# Reading a nanobody's interface with RusA

The target is RusA, a crossover junction endodeoxyribonuclease: MRPTVRLQLPYPPSVNSYWRANGHRRFISKEGVAFTKEVDLIVKQSGAKSFGENRVAISVMIHPRSKRKFDLDNTLKAILDALMKAGMYNDDSQIDYIEIARGEAVPKGAAVIHLYDFIGEEHGSTK

The starting binder is a nanobody: QVQLQESGGGLVQPGGSLRLSCSASGSSIKNYFVGWYRQALGKQRELVANISLGSHANYIDSVKGRFTISRDNAKNMVYLQMNSLKPEDTAVYFCNAEAFKPLSSGGEYDYWGQGTQVTVSS

The two are predicted to dock like this:
Amino acid sequence: MRPTVRLQLPYPPSVNSYWRANGHRRFISKEGVAFTKEVDLIVKQSGAKSFGENRVAISVMIHPRSKRKFDLDNTLKAILDALMKAGMYNDDSQIDYIEIARGEAVPKGAAVIHLYDFIGEEHGSTK
Amino acid sequence: QVQLQESGGGLVQPGGSLRLSCSASGSSIKNYFVGWYRQALGKQRELVANISLGSHANYIDSVKGRFTISRDNAKNMVYLQMNSLKPEDTAVYFCNAEAFKPLSSGGEYDYWGQGTQVTVSS
């Protein structure tokens, strides 16, 4: 079992601003591309190795830019997609456990991420 | 910002049980990812178990079914129940807490206790 990988990401774009439509196709928006590029740089600078084919768990704390209300789950898609594109794991289907919580507001916001091996129940468990 | 103190170690015969406690002060443990590590003489420190904010627990293969990590946020405590102890479990056990605060808030992002000795000997 490897140590937890801790990453501090910029505040993610919401799911509503992550995608755009062009005809009947959907693309990642300019905001989504910028976020994905920043996450890729953070991952590479961290030196963290990929989880490869392993089962993955993720714990997320979202620090908003202000005390204004926001939907916590609207931030998750961008984070998971960006981490996959940065090579932390190969496919979202490897993620077997997700938890996400709201933290205190900080200037410019942040998402603090812990990635770790998911180790499910041993006895009787089906994969 | 958080201070950790382990307790509950000692000498026990093979097959015995111990309950380790990690008492947190200075900050609420509910905002931390917590792990138990151990270091046997002459070896590197290894992760044994961890517990997420939502109390999802993970264990290394050698302790699965024997050890249980738990948290009591109201008492600011994390526990490691160790059953069916083996001589191979002999080590100093350390509590670790990893913060979810951004680094721009200052301070370190992880904190360690001083450790408690567990000795399993016939």

Residues are numbered sequentially along each chain, without an antibody numbering scheme. Every structure and outcome here is computed, and none rests on a binding measurement.

The site is a face of the target's strands and the loops beside them. The binder's CDR3 lies along target Arg6, Gln8, Met61, His63 and His114. Its CDR2 meets target Glu99 and Ile119, while Phe33 of CDR1 rests against target His114 and Tyr116.

## Asparagine 58 to histidine

How does changing asparagine 58 to histidine affect recognition of the target? Predicted recognition suffers. In CDR2, Asn58 lies against target Ile119 and hydrogen-bonds to its backbone. Histidine only grazes target Asp117 and Ile119, and binder Pro102 loses touch with target Val112. The ring probably cannot place a bonding group where the amide does.

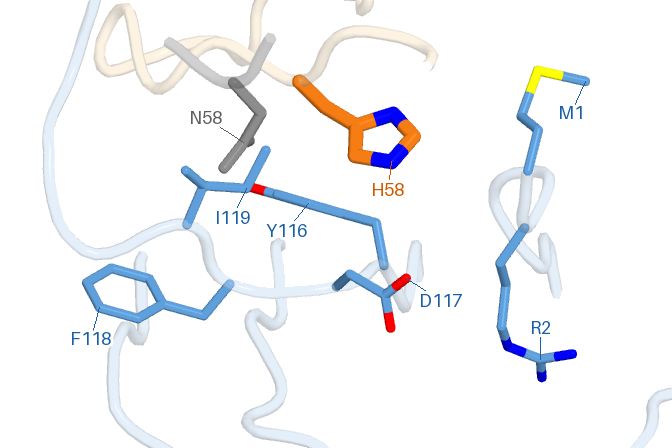
Asparagine 58 to histidine, with the old side chain gray, the new one orange and target residues, including Asp117 and Ile119, blue. In every panel, a dashed line is a polar contact in that particular model; the description keeps to bonds found in a majority of the models.

## Phenylalanine 33 to tyrosine

Does changing phenylalanine 33 to tyrosine bring stronger binding? No, predicted binding weakens sharply, and no reliable placement of the binder emerges. Tyrosine adds just a hydroxyl to the ring that rests against target His114 and Tyr116. That spot may lack room or a polar partner for it, though we have no trustworthy structure to check.

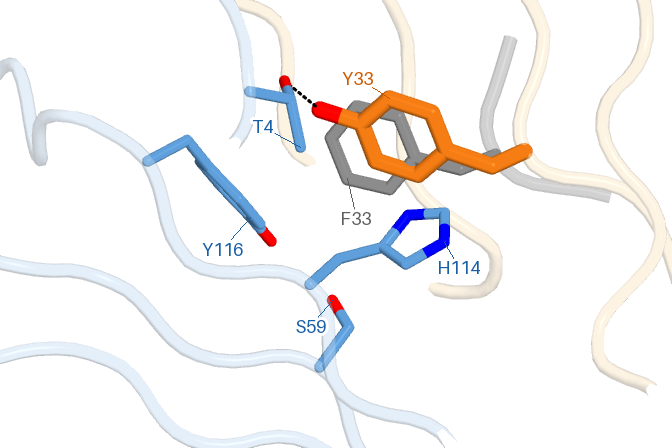
Phenylalanine 33 to tyrosine, near target His114 and Tyr116.

## Tyrosine 109 to isoleucine

Is tyrosine 109 to isoleucine a good idea or a bad one? Neither, really, as predicted binding holds steady. Both side chains lean on target Arg6, so this CDR3 contact seems not to need an aromatic ring. We keep tyrosine.

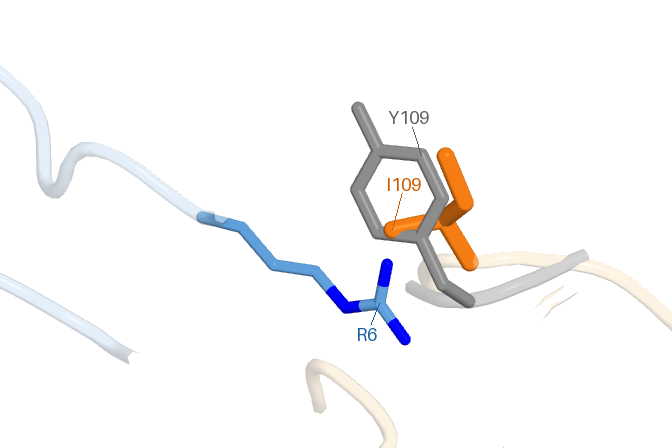
Tyrosine 109 to isoleucine, beside target Arg6.

## Phenylalanine 33 to tyrosine and serine 52 to isoleucine

Does pairing phenylalanine 33 to tyrosine with serine 52 to isoleucine reduce binding? Yes, the predicted loss is large, and the binder's position becomes uncertain. Isoleucine cannot make the hydrogen bond that Ser52 in CDR2 gives target Glu99. But Tyr33 alone already does comparable damage, so we cannot tell what the isoleucine costs.

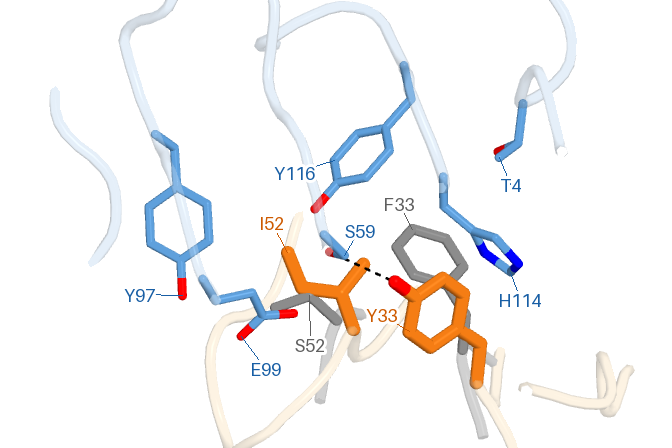
Phenylalanine 33 to tyrosine and serine 52 to isoleucine, near target Glu99, His114 and Tyr116.

## Serine 52 to lysine

What does serine 52 to lysine do to recognition? It suffers badly in the prediction, which yields no dependable complex. A positive charge might seem a natural partner for target Glu99, but serine already reaches that carboxylate with a very short side chain. Lysine is plausibly too long for the space.

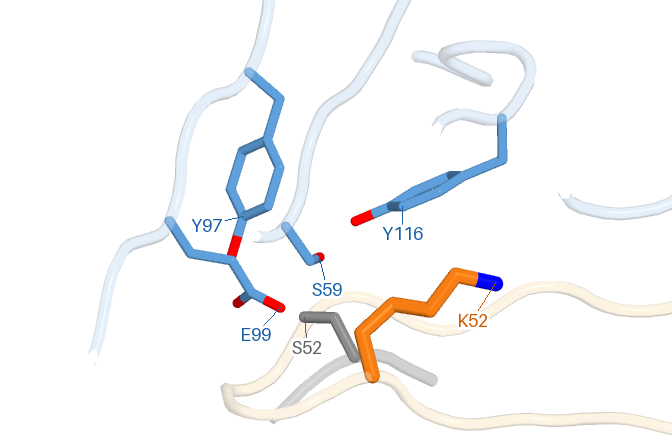
Serine 52 to lysine, near target Tyr97, Glu99 and Tyr116.

## Phenylalanine 33 to asparagine and glutamate 98 to tyrosine

Do phenylalanine 33 to asparagine and glutamate 98 to tyrosine together strengthen binding? No, predicted binding is far weaker, with no convincing arrangement of the two proteins. Binder Phe33 and CDR3's Glu98 both touch target His114, the glutamate through a hydrogen bond. The replacements disturb both of these partners at once, so neither can be singled out.

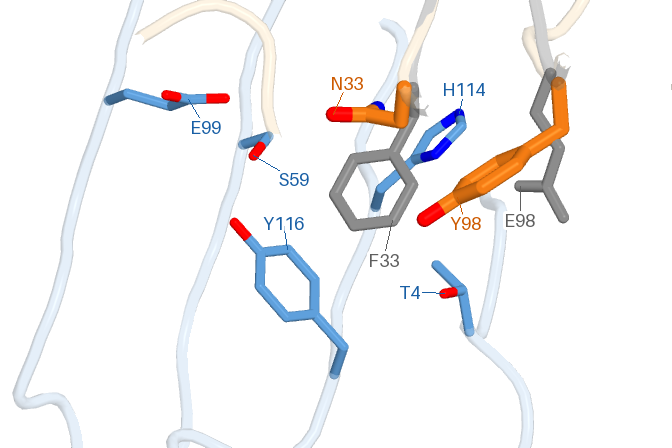
Phenylalanine 33 to asparagine and glutamate 98 to tyrosine, laid onto the earlier design's pose near target His114 and Tyr116.

## Lysine 101 to glutamate

Would lysine 101 to glutamate help or hurt? It helps, as predicted affinity rises. This CDR3 position hydrogen-bonds to target Arg6 through its own backbone, before and after, and binder Leu53 now also touches target Met61. A negative charge may suit the neighbourhood of an arginine better, although no salt bridge appears. Glu101 is carried forward in the best design so far.

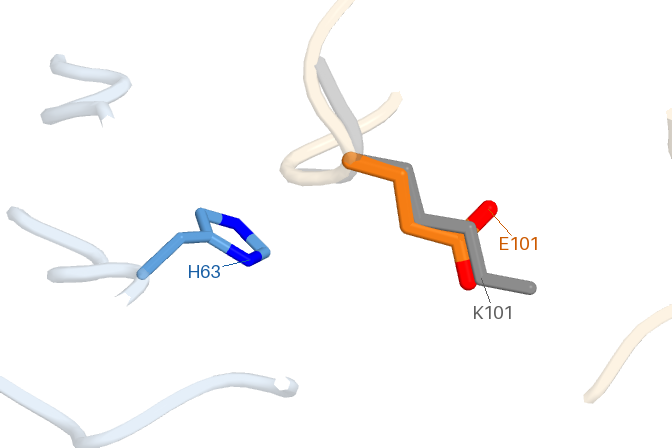
Lysine 101 to glutamate, with target His63.

## Phenylalanine 100 to isoleucine

Does phenylalanine 100 to isoleucine reduce binding? Yes, predicted binding falls steeply. The ring of this CDR3 residue spans target Ser59, Met61 and His114. Of those, isoleucine reaches only Met61, though its backbone still bonds to target His63. A new contact between binder Asn58 and target Tyr116 does not compensate. The patch appears to need a broad, flat side chain.

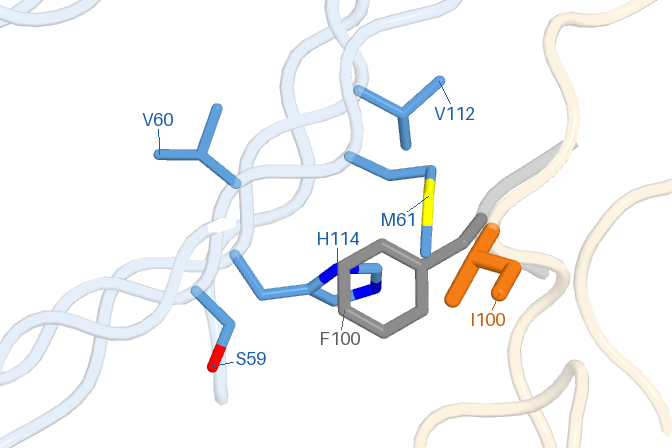
Phenylalanine 100 to isoleucine, among target Ser59, Met61 and His114.

## Tyrosine 109 to histidine

How does tyrosine 109 to histidine affect recognition? Predicted recognition looks essentially the same. The smaller ring still lies against target Arg6, and binder Pro102 loses contact with target Gln8 at no evident cost. Position 109 again looks tolerant, and tyrosine stays.

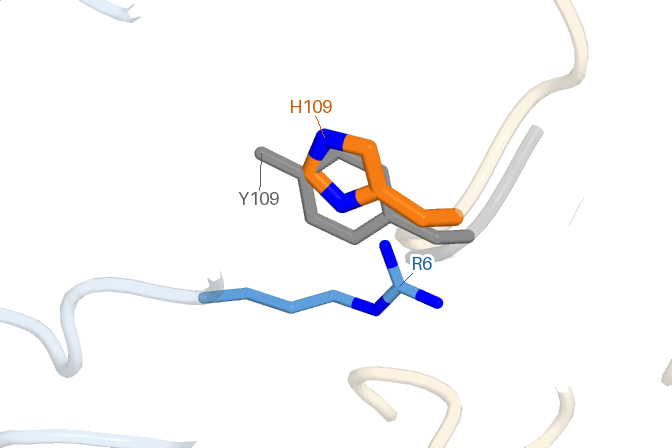
Tyrosine 109 to histidine, beside target Arg6.

## Asparagine 58 to arginine and aspartate 110 to threonine

Do asparagine 58 to arginine and aspartate 110 to threonine beat the best design so far? Yes, stronger binding is predicted. Arg58 gives up asparagine's hydrogen bond to the backbone of target Ile119 and forms one to the backbone of target Arg2, while stretching across target Met1, Tyr116 and Ile119. Position 110 in CDR3 has no lasting target contact either way. Arginine's reach is the more visible explanation, but the pair must share the credit, and both are kept.

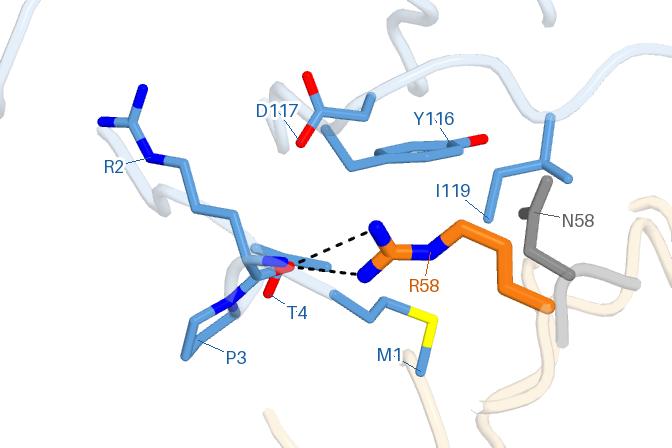
Asparagine 58 to arginine, among target Met1, Arg2, Tyr116 and Ile119.

## Leucine 103 to valine

Is leucine 103 to valine a good move or a bad one? A good one, since predicted affinity rises. Both residues use their backbone to hydrogen-bond to target Gln8, so the contacts do not explain the gain. Valine favors an extended backbone and might steady this stretch of CDR3. It joins the best design so far.

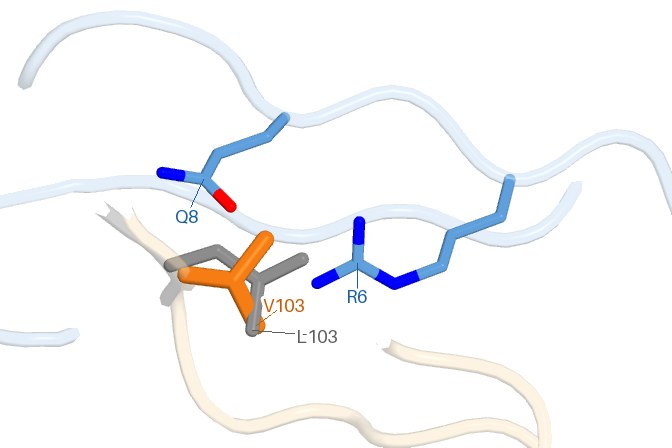
Leucine 103 to valine, near target Arg6 and Gln8.

## Leucine 53 to isoleucine

Does leucine 53 to isoleucine reduce binding? No, predicted binding holds. This CDR2 residue keeps its backbone hydrogen bond to target Glu99 but loses contact with target Met61, and binder Glu98 drops a hydrogen bond to target Thr4. Neither loss seems costly here. With nothing gained, leucine remains.

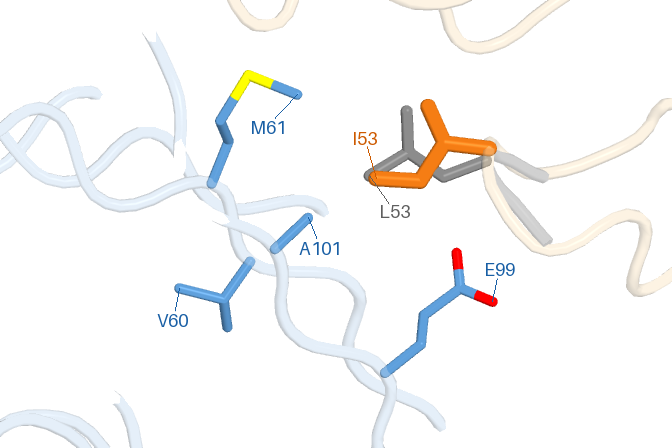
Leucine 53 to isoleucine, near target Met61 and Glu99.

## Arginine 58 to lysine

What does arginine 58 to lysine do to recognition? Predicted recognition suffers. Lysine keeps the positive charge and still touches target Met1 and Ile119, but misses target Tyr116. Charge alone is apparently not enough. Arginine's combination of length and a flat tip, which neither lysine nor histidine offers, may be what fits, and we keep it.

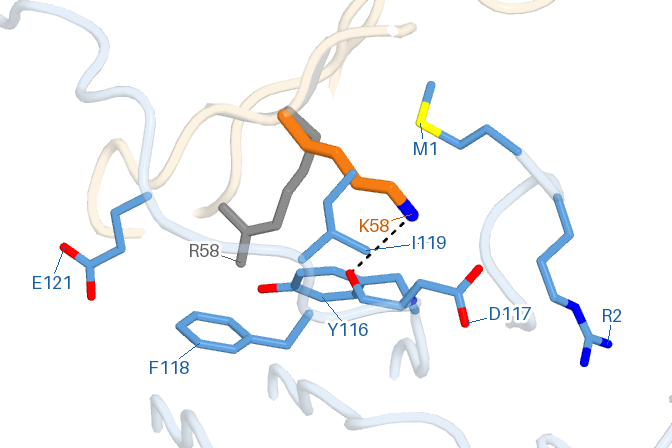
Arginine 58 to lysine, among target Met1, Tyr116 and Ile119.

## Leucine 53 to histidine and tyrosine 109 to tryptophan

Do leucine 53 to histidine and tyrosine 109 to tryptophan bring stronger binding? No, predicted binding matches the best design so far. His53 keeps contact with target Met61, and its side chain hydrogen-bonds to target Glu99 and the backbone of target Val60. Trp109 rests on target Arg6 as tyrosine does, and binder Arg58 gains a bond to the backbone of target Asp117. New hydrogen bonds may merely repay the cost of shedding water, or the replacements may offset each other. Neither is adopted.

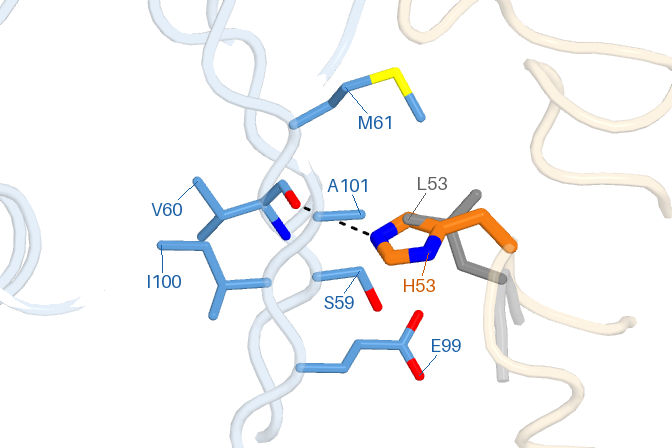
Leucine 53 to histidine, near target Val60, Met61 and Glu99.

## Phenylalanine 100 to leucine and proline 102 to isoleucine

Are phenylalanine 100 to leucine and proline 102 to isoleucine good or bad for binding? Bad, with a large predicted drop. Leu100 keeps target Met61 and His114 and adds Val112 and Ile113, but loses Ser59. Ile102 retains proline's contacts with target Gln8, His63, Val106 and Ala110, but loses Val112. Contacts also shift around target Thr4 and Met61, suggesting that the binder sits differently. Losing the aromatic ring or proline's rigidity could each matter, and this design cannot separate them.

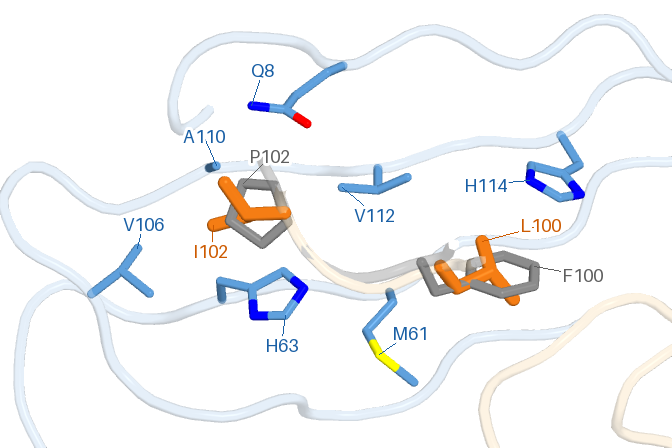
Phenylalanine 100 to leucine and proline 102 to isoleucine, among target Met61, His63, Val112 and His114.

## Glutamate 101 to tryptophan

Does glutamate 101 to tryptophan reduce binding? Yes, in the prediction it does. Tryptophan keeps the backbone bond to target Arg6 and adds contacts with target His63 and Glu104. Other binder residues pick up the target's C-terminal tail, while binder Leu53 leaves target Met61. More contact is evidently no guarantee. Since glutamate outperforms both lysine and tryptophan, its negative charge may be what counts, and it stays.

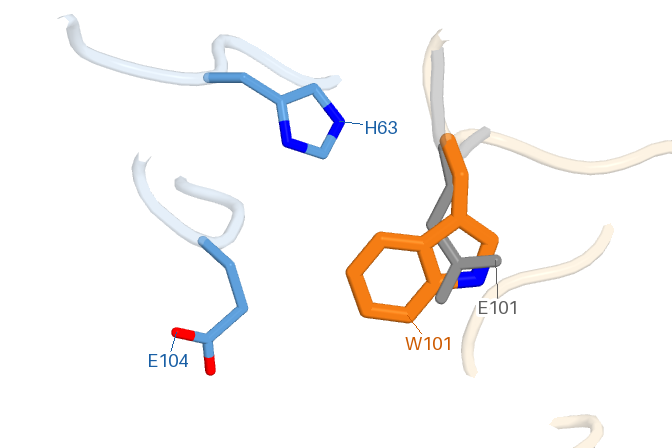
Glutamate 101 to tryptophan, near target His63 and Glu104.

## The resulting design and what RusA asks of a binder

The best design overall combines asparagine 58 to arginine, lysine 101 to glutamate, leucine 103 to valine and aspartate 110 to threonine. It is predicted to bind far better than the start, and its interface is modelled with confidence.

Its sequence is: QVQLQESGGGLVQPGGSLRLSCSASGSSIKNYFVGWYRQALGKQRELVANISLGSHARYIDSVKGRFTISRDNAKNMVYLQMNSLKPEDTAVYFCNAEAFEPVSSGGEYTYWGQGTQVTVSS

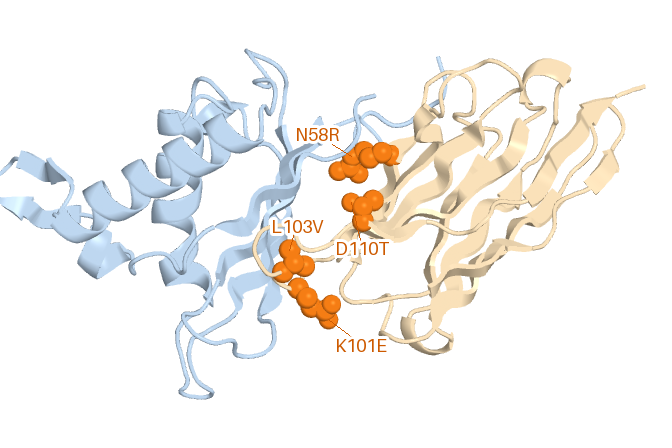
The whole final complex, with the target pale blue, the binder pale orange and the side chains that differ from the start as orange spheres.

The predictions favor phenylalanine at binder position 33, against target Thr4, His114 and Tyr116, and at 100, across target Ser59, Met61 and His114. They favor a small hydrogen-bonding serine at 52, facing target Glu99, and arginine at 58, spanning target Met1, Tyr116 and Ile119.

In CDR3, the backbone bonds to target Arg6, Gln8 and His63, with glutamate preferred at 101 and valine at 103. Binder Glu98, Pro102 and Thr110 belong to the favored design, but none is tested alone. Positions 53 and 109 accept varied side chains with little predicted change.

The predictions argue against an added hydroxyl at 33, a long lysine at 52, histidine or lysine at 58, an aliphatic side chain at 100, and lysine or tryptophan at 101.